Interface mutations in a nanobody designed against an MTH1187 family thiamine-binding protein

The nanobody covers a largely helical surface of its target, a bacterial thiamine-binding protein of the MTH1187 family. Exposed aromatic side chains lie there among charged and polar ones. Every structure and outcome described here comes from computation, and no binding has been measured.

Target sequence, possibly one domain of the protein: MKVTGMVSITPIGVGMSLSDYIATCVRVLQESGLQCQLHAHGTNVEGDWENLCFALYRCFESLQQQNVRRISLWLKVEMRSDREPSLEAAVRSVEAKLRSEDSL

Starting nanobody: EVQLVESGGGLVQPGGSLRLSCAASGFTVDDYLMSWVRQAPGKGLEWVSYIFVKIGMINYADSVKGRFTISRDNSKNTLYLQMNSLRAEDTASYYCARSRYSIREFDVWGQGTLVTVSS

Predicted structure:
């Protein structure tokens, strides 16, 4: 089943520098065959739900192997049965509404 | 060092049953997503089933649902495929394979075991 979502993974108790840990997780998500869009507060994902679940487990495992002892994960996931979900289509729909108003 | 060895293939009549085994060494099967993949003579690879026990993931190709059962025995570090109600189209070399990141990308393969379903 295809889903779209947003993942925010935060290692806790590792000091001020998080980017190496976040990069580890983003690489795992990308190698899992998910479409990924990194942004300031997390990573948007699009792909198979079971691939996402497997990738998230590998993210936890990889961080634990780097001696991260506490991890906070936030996940938003959307599925829809009327058509395939798409990150790009969702954004385009809102942008089109905004452009319609601006053209007045 | 890391190895997968399949066994249990053979000749069986349509409607019969076989159980395939895949002995793993150099790693623990429960730590990885493990799959069965088959190749019919002159054909490409066809994914059959996977299991990843850490998060309870089990799935089957539609062509084998209800007939095949994947399982493992952690004490023997062995993956199994129970094949029931076998059909001629199940004739193939059966491979076990290991995945690290993607469900369909495999980093370790066995040598395969041949299953022939013929009257």
């Amino acid at each position: 089943m295809k889903v779209t979502g947003m993942v925010s993974i935060t290692p806790i108790g590792v000091g001020m520098s998080l980017s190496d840990y976040i990069a580890t997780c983003v690489r795992v998500l990308q190698e899992s065959g998910l479409q990924c869009q990194l942004h300031a507060h997390g990573t948007n994902v699009e792909g198979d739900w079971e691939n996402l679940c497997f990738a998230l487990y590998r993210c936890f495992e990889s961080l634990q192997q780097q001696n991260v002892r506490r991890i906070s994960l936030w996940l938003k996931v959307e599925m829809r049965s009327d058509r395939e979900p798409s990150l790009e289509a969702a954004v385009r729909s809102v942008e089109a509404k905004l452009r319609s108003e601006d053209s007045l | 060092e890391v190895q997968l060895v399949e066994s249990g293939g053979g000749l069986v009549q349509p409607g019969g049953s076989l159980r395939l085994s895949c002995a793993a060494s150099g790693f623990t099967v429960d730590d990885y997503l493990m799959s069965w993949v088959r190749q019919a003579p002159g054909k490409g690879l066809e994914w059959v089933s996977y299991i990843f026990v850490k998060i309870g993931m089990i799935n089957y190709a539609d062509s084998v649902k209800g007939r095949f059962t994947i399982s493992r025995d952690n004490s023997k570090n062995t993956l199994y495929l129970q094949m029931n109600s076998l059909r001629a189209e199940d004739t193939a070399s059966y491979y076990c394979a290991r995945s690290r990141y993607s469900i369909r990308e495999f980093d370790v393969w066995g040598q395969g075991t041949l299953v022939t379903v013929s009257s």

Numbering is sequential along each chain and follows no antibody scheme. All mutations are in the nanobody, and target residues are identified as such. Each mutant is made from and compared with the parent sequence, the best design up to that point.

Combining F52Y and K54F in CDR2 with S102Y in CDR3 is predicted to be highly damaging. In the parent sequence, F52 lies against target F54 and Y57, K54 against target Y57, and S102 against target S32. The mutant cannot be placed reliably on the target. Added bulk may crowd the interface, but no single mutation can be blamed.

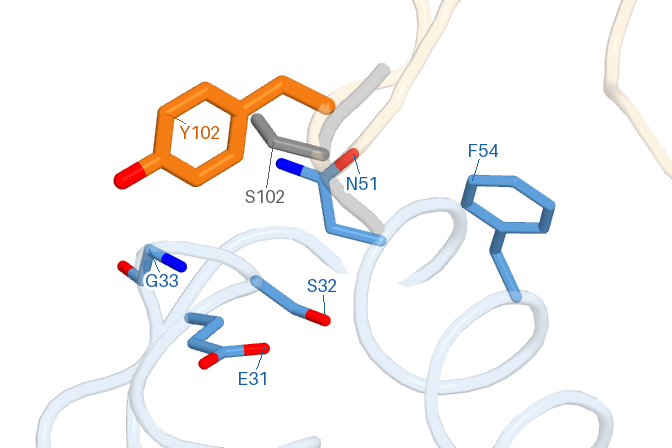
S102Y is shown near target E31, S32, N51 and F54, with the old side chain gray, the new one orange and target residues blue. Dashes in these pictures mark polar contacts in a single prediction; the text goes by what most predictions agree on, which may be fewer bonds.

With Y101S in CDR3, predicted affinity increases. The tyrosine contacts target V28, E31 and R58 and forms a backbone hydrogen bond to target S32. Serine keeps the E31 contact and the S32 bond and adds a backbone bond to target R58, which loses its backbone bonds with nanobody D31 and R100. Removing the large ring may let the loop's main chain settle more favorably against the helices. Y101S enters the parent sequence.

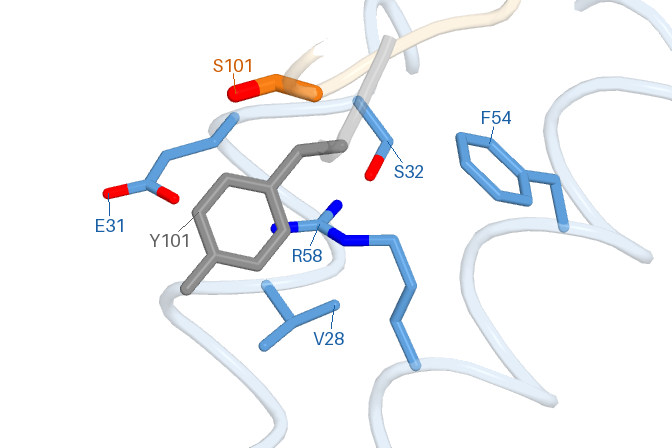
Y101S is shown with target V28, E31, S32, F54 and R58.

The combination of I55L, S101Y and I103Y is predicted to weaken binding greatly. Before mutation, I55 in CDR2 rests on target C53 and Y57, S101 hydrogen-bonds through the backbone to target S32 and R58, and I103 in CDR3 touches target E50, N51 and F54. No dependable complex emerges afterward. Restoring Y101 undoes the earlier gain, but the starting design accommodates that tyrosine, so the other mutations probably contribute.

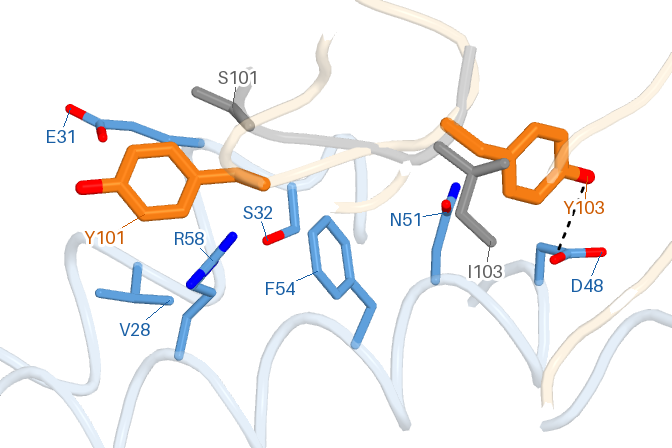
S101Y and I103Y are shown with target residues including E31, S32, N51 and R58.

For I103M alone, the predicted effect is negative. Methionine, like isoleucine, meets target E50, N51 and F54 and keeps the backbone hydrogen bond to N51. The contacts therefore do not explain the loss, although a more flexible side chain that gains no new interaction may cost more to hold in place.

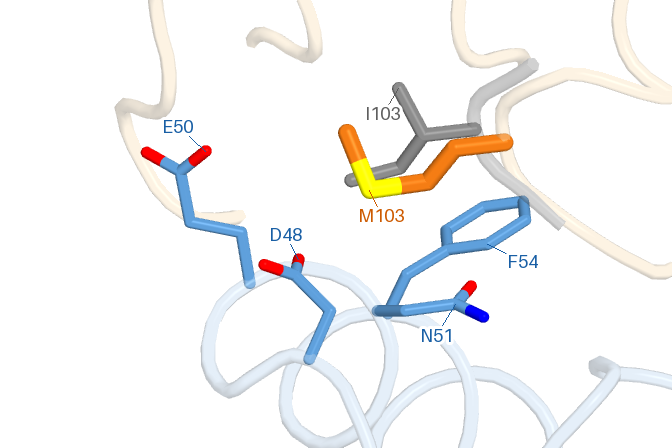
I103M is shown with target D48, E50, N51 and F54.

L33K in CDR1 sharply decreases predicted affinity. The leucine lies against the ring of target F54, whereas the lysine mutant has no well-defined binding position. A likely reason is that a charged amine is costly to bury where a compact hydrocarbon side chain covers an aromatic surface.

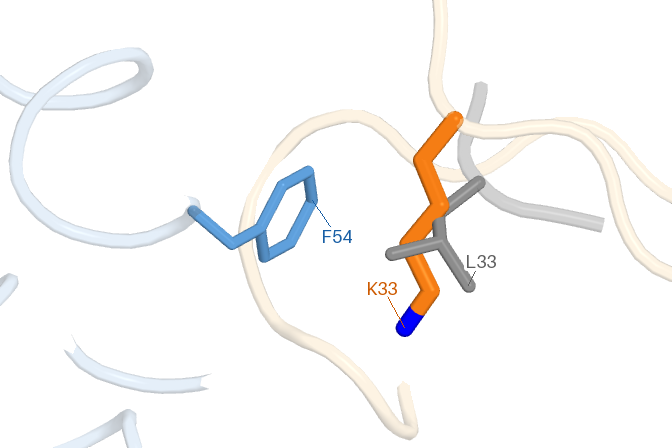
L33K is shown beside target F54.

Y50F in CDR2 is predicted to be advantageous. The tyrosine both touches target E50 and hydrogen-bonds to it, while phenylalanine retains only the contact. A hydrogen bond must repay the cost of stripping water from its partners, and this one may not, leaving the ring as the useful part of the residue. The parent sequence now carries Y50F and Y101S.

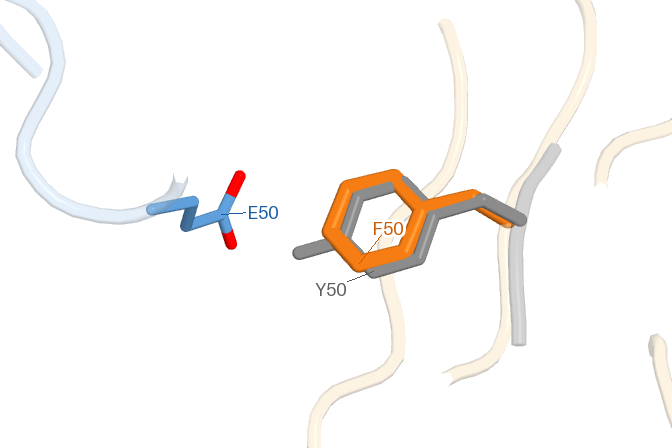
Y50F is shown beside target E50.

Together, F52L, K54R and I103K have a strongly negative predicted effect. They replace the aromatic ring against target F54 and Y57, the lysine against target Y57, and the isoleucine against target E50 and N51. The mutant's placement is too uncertain for new contacts to be read, and this result alone does not separate the mutations.

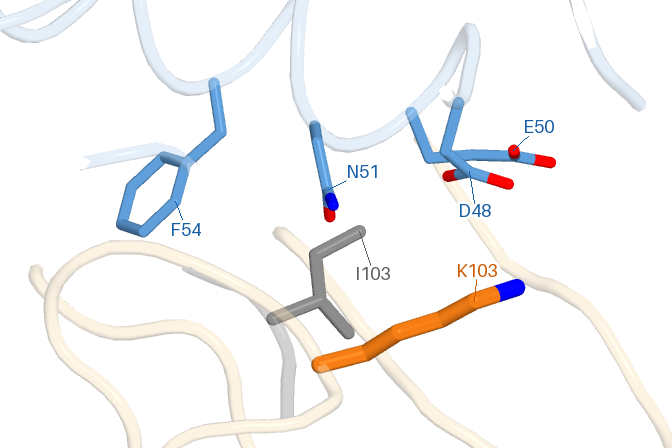
I103K is shown with target D48, E50, N51 and F54.

On its own, I103K is predicted to be tolerated, with essentially no change in binding. Lysine keeps isoleucine's contact and backbone hydrogen bond with target N51, and forms salt bridges with target E50 and with D48 on a nearby strand. The charge suits this acidic patch, but the cost of desolvation may offset the attraction. The parent sequence keeps I103.

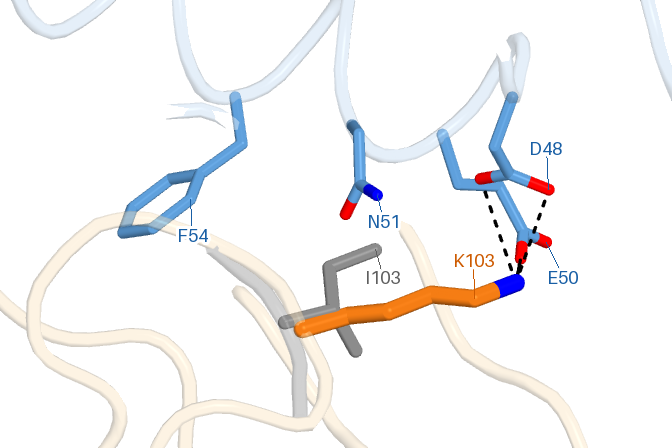
The single mutation I103K is shown with target D48, E50, N51 and F54.

I103W is predicted to weaken binding. Tryptophan hydrogen-bonds to target D48 and preserves both the contact with target E50 and the backbone bond to target N51. However, isoleucine's packing against N51 disappears, and nanobody N59 no longer packs against E50. The rigid indole may disturb its neighbors by more than its new bond repays.

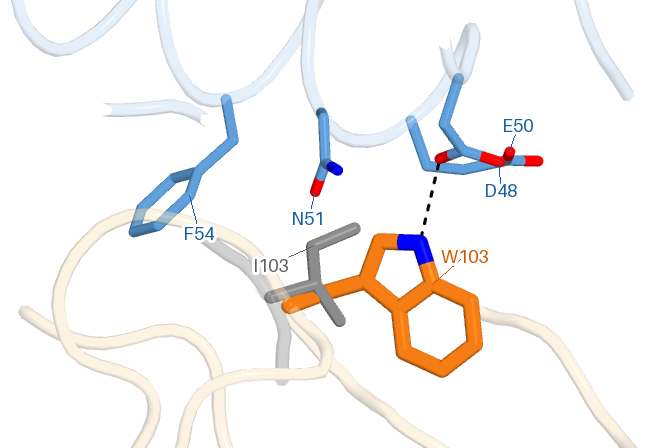
I103W is shown with target D48, E50, N51 and F54.

R100K in CDR3 leaves predicted affinity about the same. Both arginine and lysine only graze target F54 and R58, and elsewhere nanobody I103 picks up a contact with target F54. An exchange that conserves charge at so peripheral a position plausibly matters little. The parent sequence retains R100.

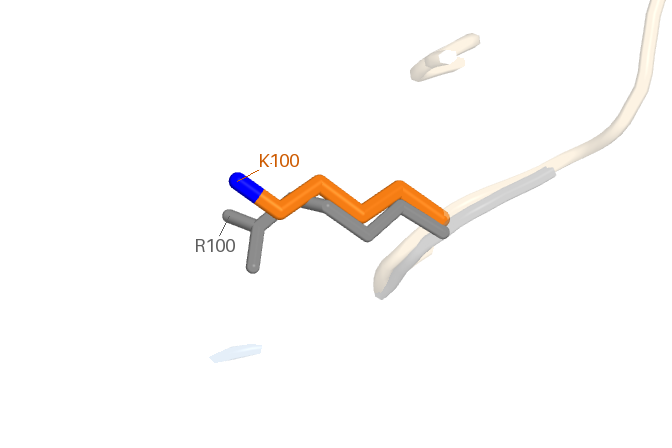
R100K is shown with no target residue close enough to be drawn.

The predicted effect of F52E is severely negative. Phenylalanine sits against the rings of target F54 and Y57, and with glutamate in its place the model finds no convincing binding arrangement. The mutation probably both removes hydrophobic packing and brings a carboxylate into surroundings that cannot compensate for its charge.

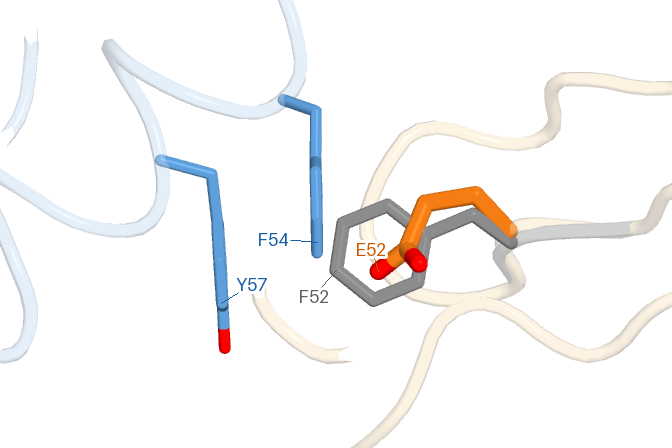
F52E is shown near target F54 and Y57, with the mutant laid onto the parent's pose.

I55T is predicted to weaken binding substantially. Isoleucine spans target C53 and Y57, but threonine reaches only Y57. Nanobody M57 shifts its contact from target E50 to target F54, which nanobody I103 also comes to touch. Since threonine retains the beta branch, the loss more likely reflects its shorter reach and polar hydroxyl at a hydrophobic site.

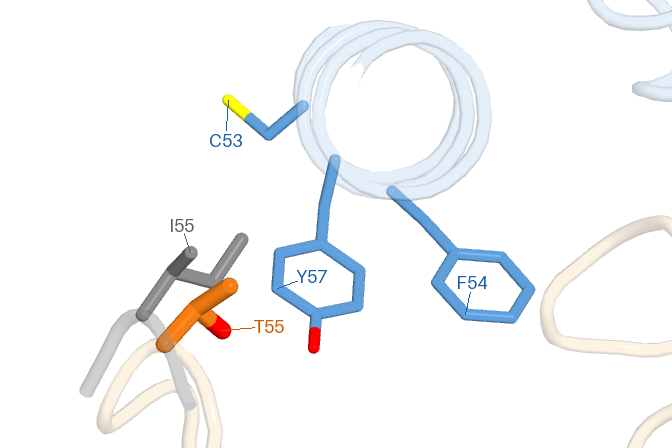
I55T is shown with target C53, F54 and Y57.

When F52L, R100K and I103K are combined, predicted affinity increases. Leucine keeps phenylalanine's contacts with target F54 and Y57, and K100 stays peripheral. K103 forms salt bridges with target D48 and E50 while holding on to target N51, and nanobody D31 gains a backbone hydrogen bond to target Y57. R100K and I103K are each neutral alone, but F52L is not tested alone, so the gain could come from the leucine or from the combination. The earlier mutant containing F52L and I103K differs only in having K54R and lacking R100K, which casts suspicion on K54R without isolating it. F52L, R100K and I103K all join the parent sequence.

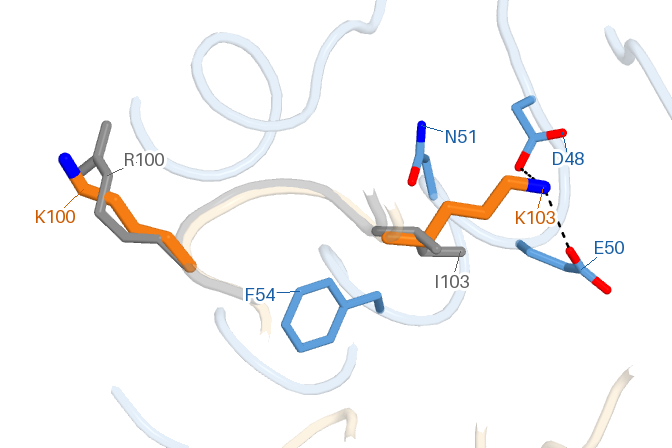
I103K and R100K are shown, along with target D48, E50, N51 and F54.

L52M with S101H and S102W is predicted to be very damaging. In the parent sequence, L52 meets target F54 and Y57, S101 lies against target E31 with backbone bonds to target S32 and R58, and S102 touches target S32. The mutant yields no trustworthy complex. This is the second combination with a large aromatic residue at 102 to fare poorly, which hints at limited room there, though both also alter position 52.

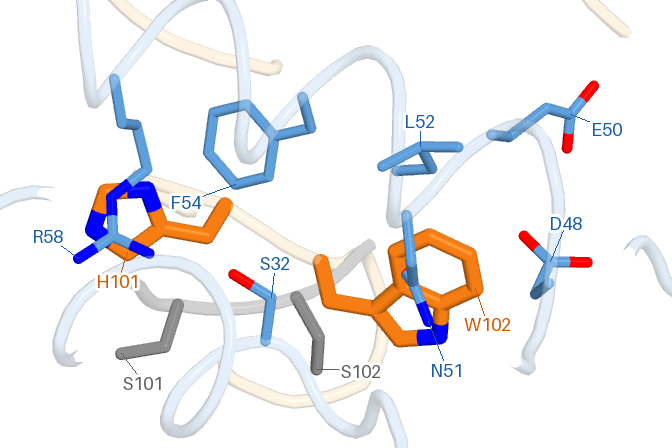
S101H and S102W are shown near target residues including S32, N51, F54 and R58, with the mutant laid onto the parent's pose.

Predicted affinity decreases steeply with L52I. Leucine's contacts with target F54 and Y57 give way to an uncertain placement of the whole nanobody. The two side chains are isomers, so hydrophobicity alone is not enough. Leucine and phenylalanine both branch at the gamma carbon, whereas isoleucine branches closer to the backbone, where it may not fit.

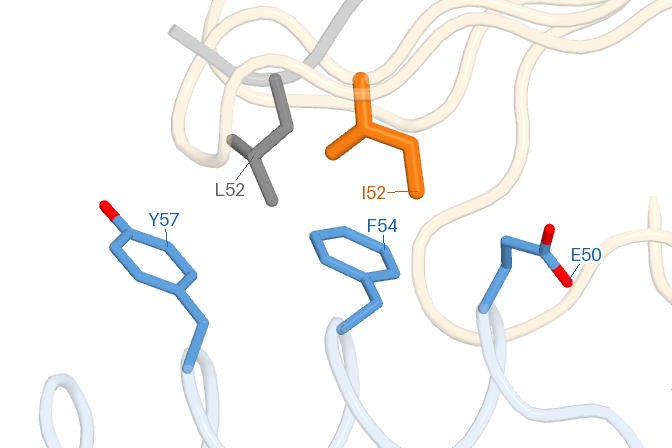
L52I is shown with target E50, F54 and Y57.

L52Q has a large negative predicted effect. Glutamine still touches target F54 but loses leucine's contact with target Y57. Nanobody D31 also loses its backbone bond to target Y57, S99 its contact with target F54, and S101 its backbone bond to target S32. New interactions, from I55 to target F54, S101 to the backbone of target E31 and S102 to target N51, do not compensate. A polar amide appears unsuited to this aromatic site, and the interface rearranges around it.

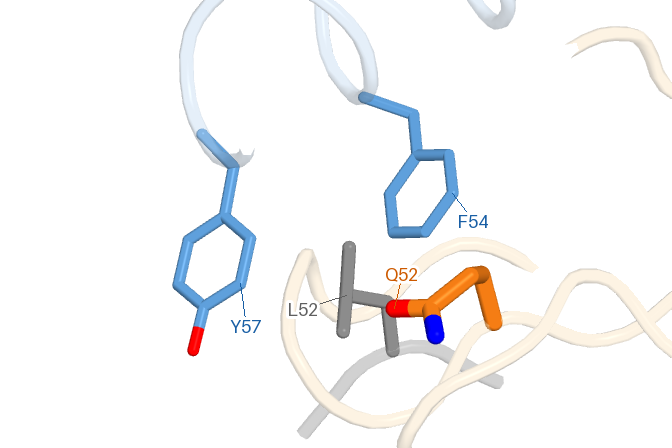
L52Q is shown with target F54 and Y57.

D31N in CDR1 is predicted to be tolerated, with no appreciable gain or loss. Aspartate and asparagine make the same backbone hydrogen bond to target Y57, suggesting that the side chain's charge contributes little. D31 stays in the parent sequence.

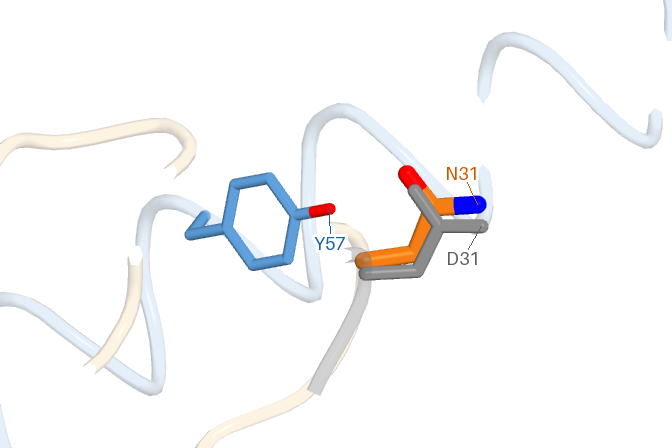
D31N is shown beside target Y57.

For S101H, the predicted effect is neutral. Histidine reproduces serine's contact with target E31 and its backbone bonds to target S32 and R58. The position thus seems to accept a modest ring so long as that backbone arrangement survives, as it does not with tyrosine. The parent sequence keeps S101.

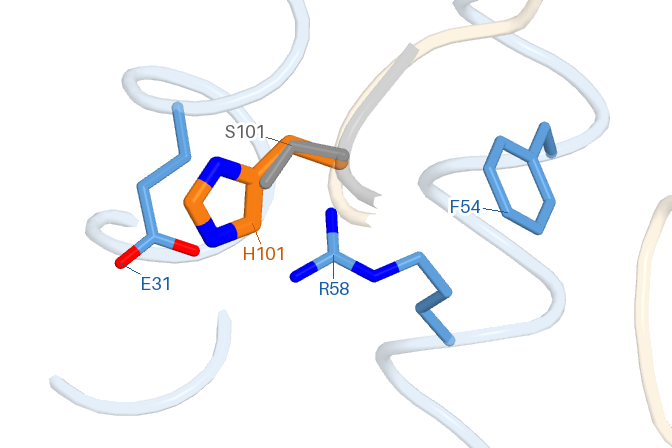
S101H is shown with target E31, F54 and R58.

The best design overall carries Y50F, F52L, R100K, Y101S and I103K. It is predicted to bind much more strongly than the starting nanobody, although its modelled interface is only moderately certain.

Final nanobody: EVQLVESGGGLVQPGGSLRLSCAASGFTVDDYLMSWVRQAPGKGLEWVSFILVKIGMINYADSVKGRFTISRDNSKNTLYLQMNSLRAEDTASYYCARSKSSKREFDVWGQGTLVTVSS

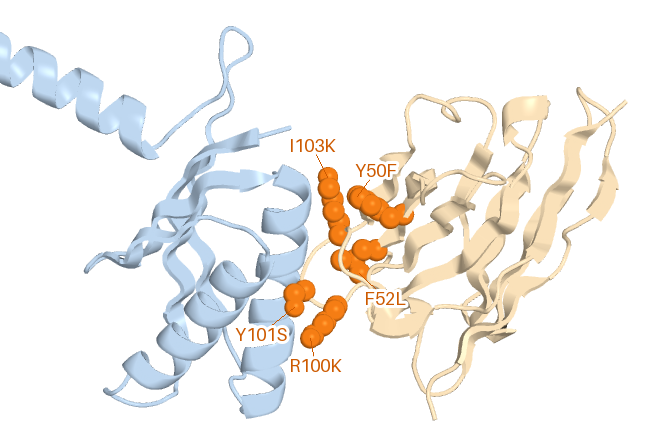
The whole final complex is shown with the target pale blue, the nanobody pale orange and the side chains that differ from the start as orange spheres.

For this target, the predictions favor a well-fitted nonpolar cover over target F54, Y57 and C53, supplied by leucine at nanobody position 33, leucine or phenylalanine at 52 and isoleucine at 55. Lysine at 33, glutamate, glutamine or isoleucine at 52, and threonine at 55 are best avoided. Lysine at 54, beside target Y57, is the cautious choice, although its replacements are tested only in combinations. Next to target E50, phenylalanine at 50 is preferred to tyrosine, and N59 provides a hydrogen bond.

In CDR3, the predictions favor serine or histidine over tyrosine at 101, preserving backbone bonds to target S32 and R58, and tentatively a small residue at 102. Position 103 bonds through the backbone to target N51 and accepts isoleucine or lysine, the latter pairing with target D48 and E50, while methionine and tryptophan are disfavored. Conservative exchanges at 31 and 100 make little predicted difference.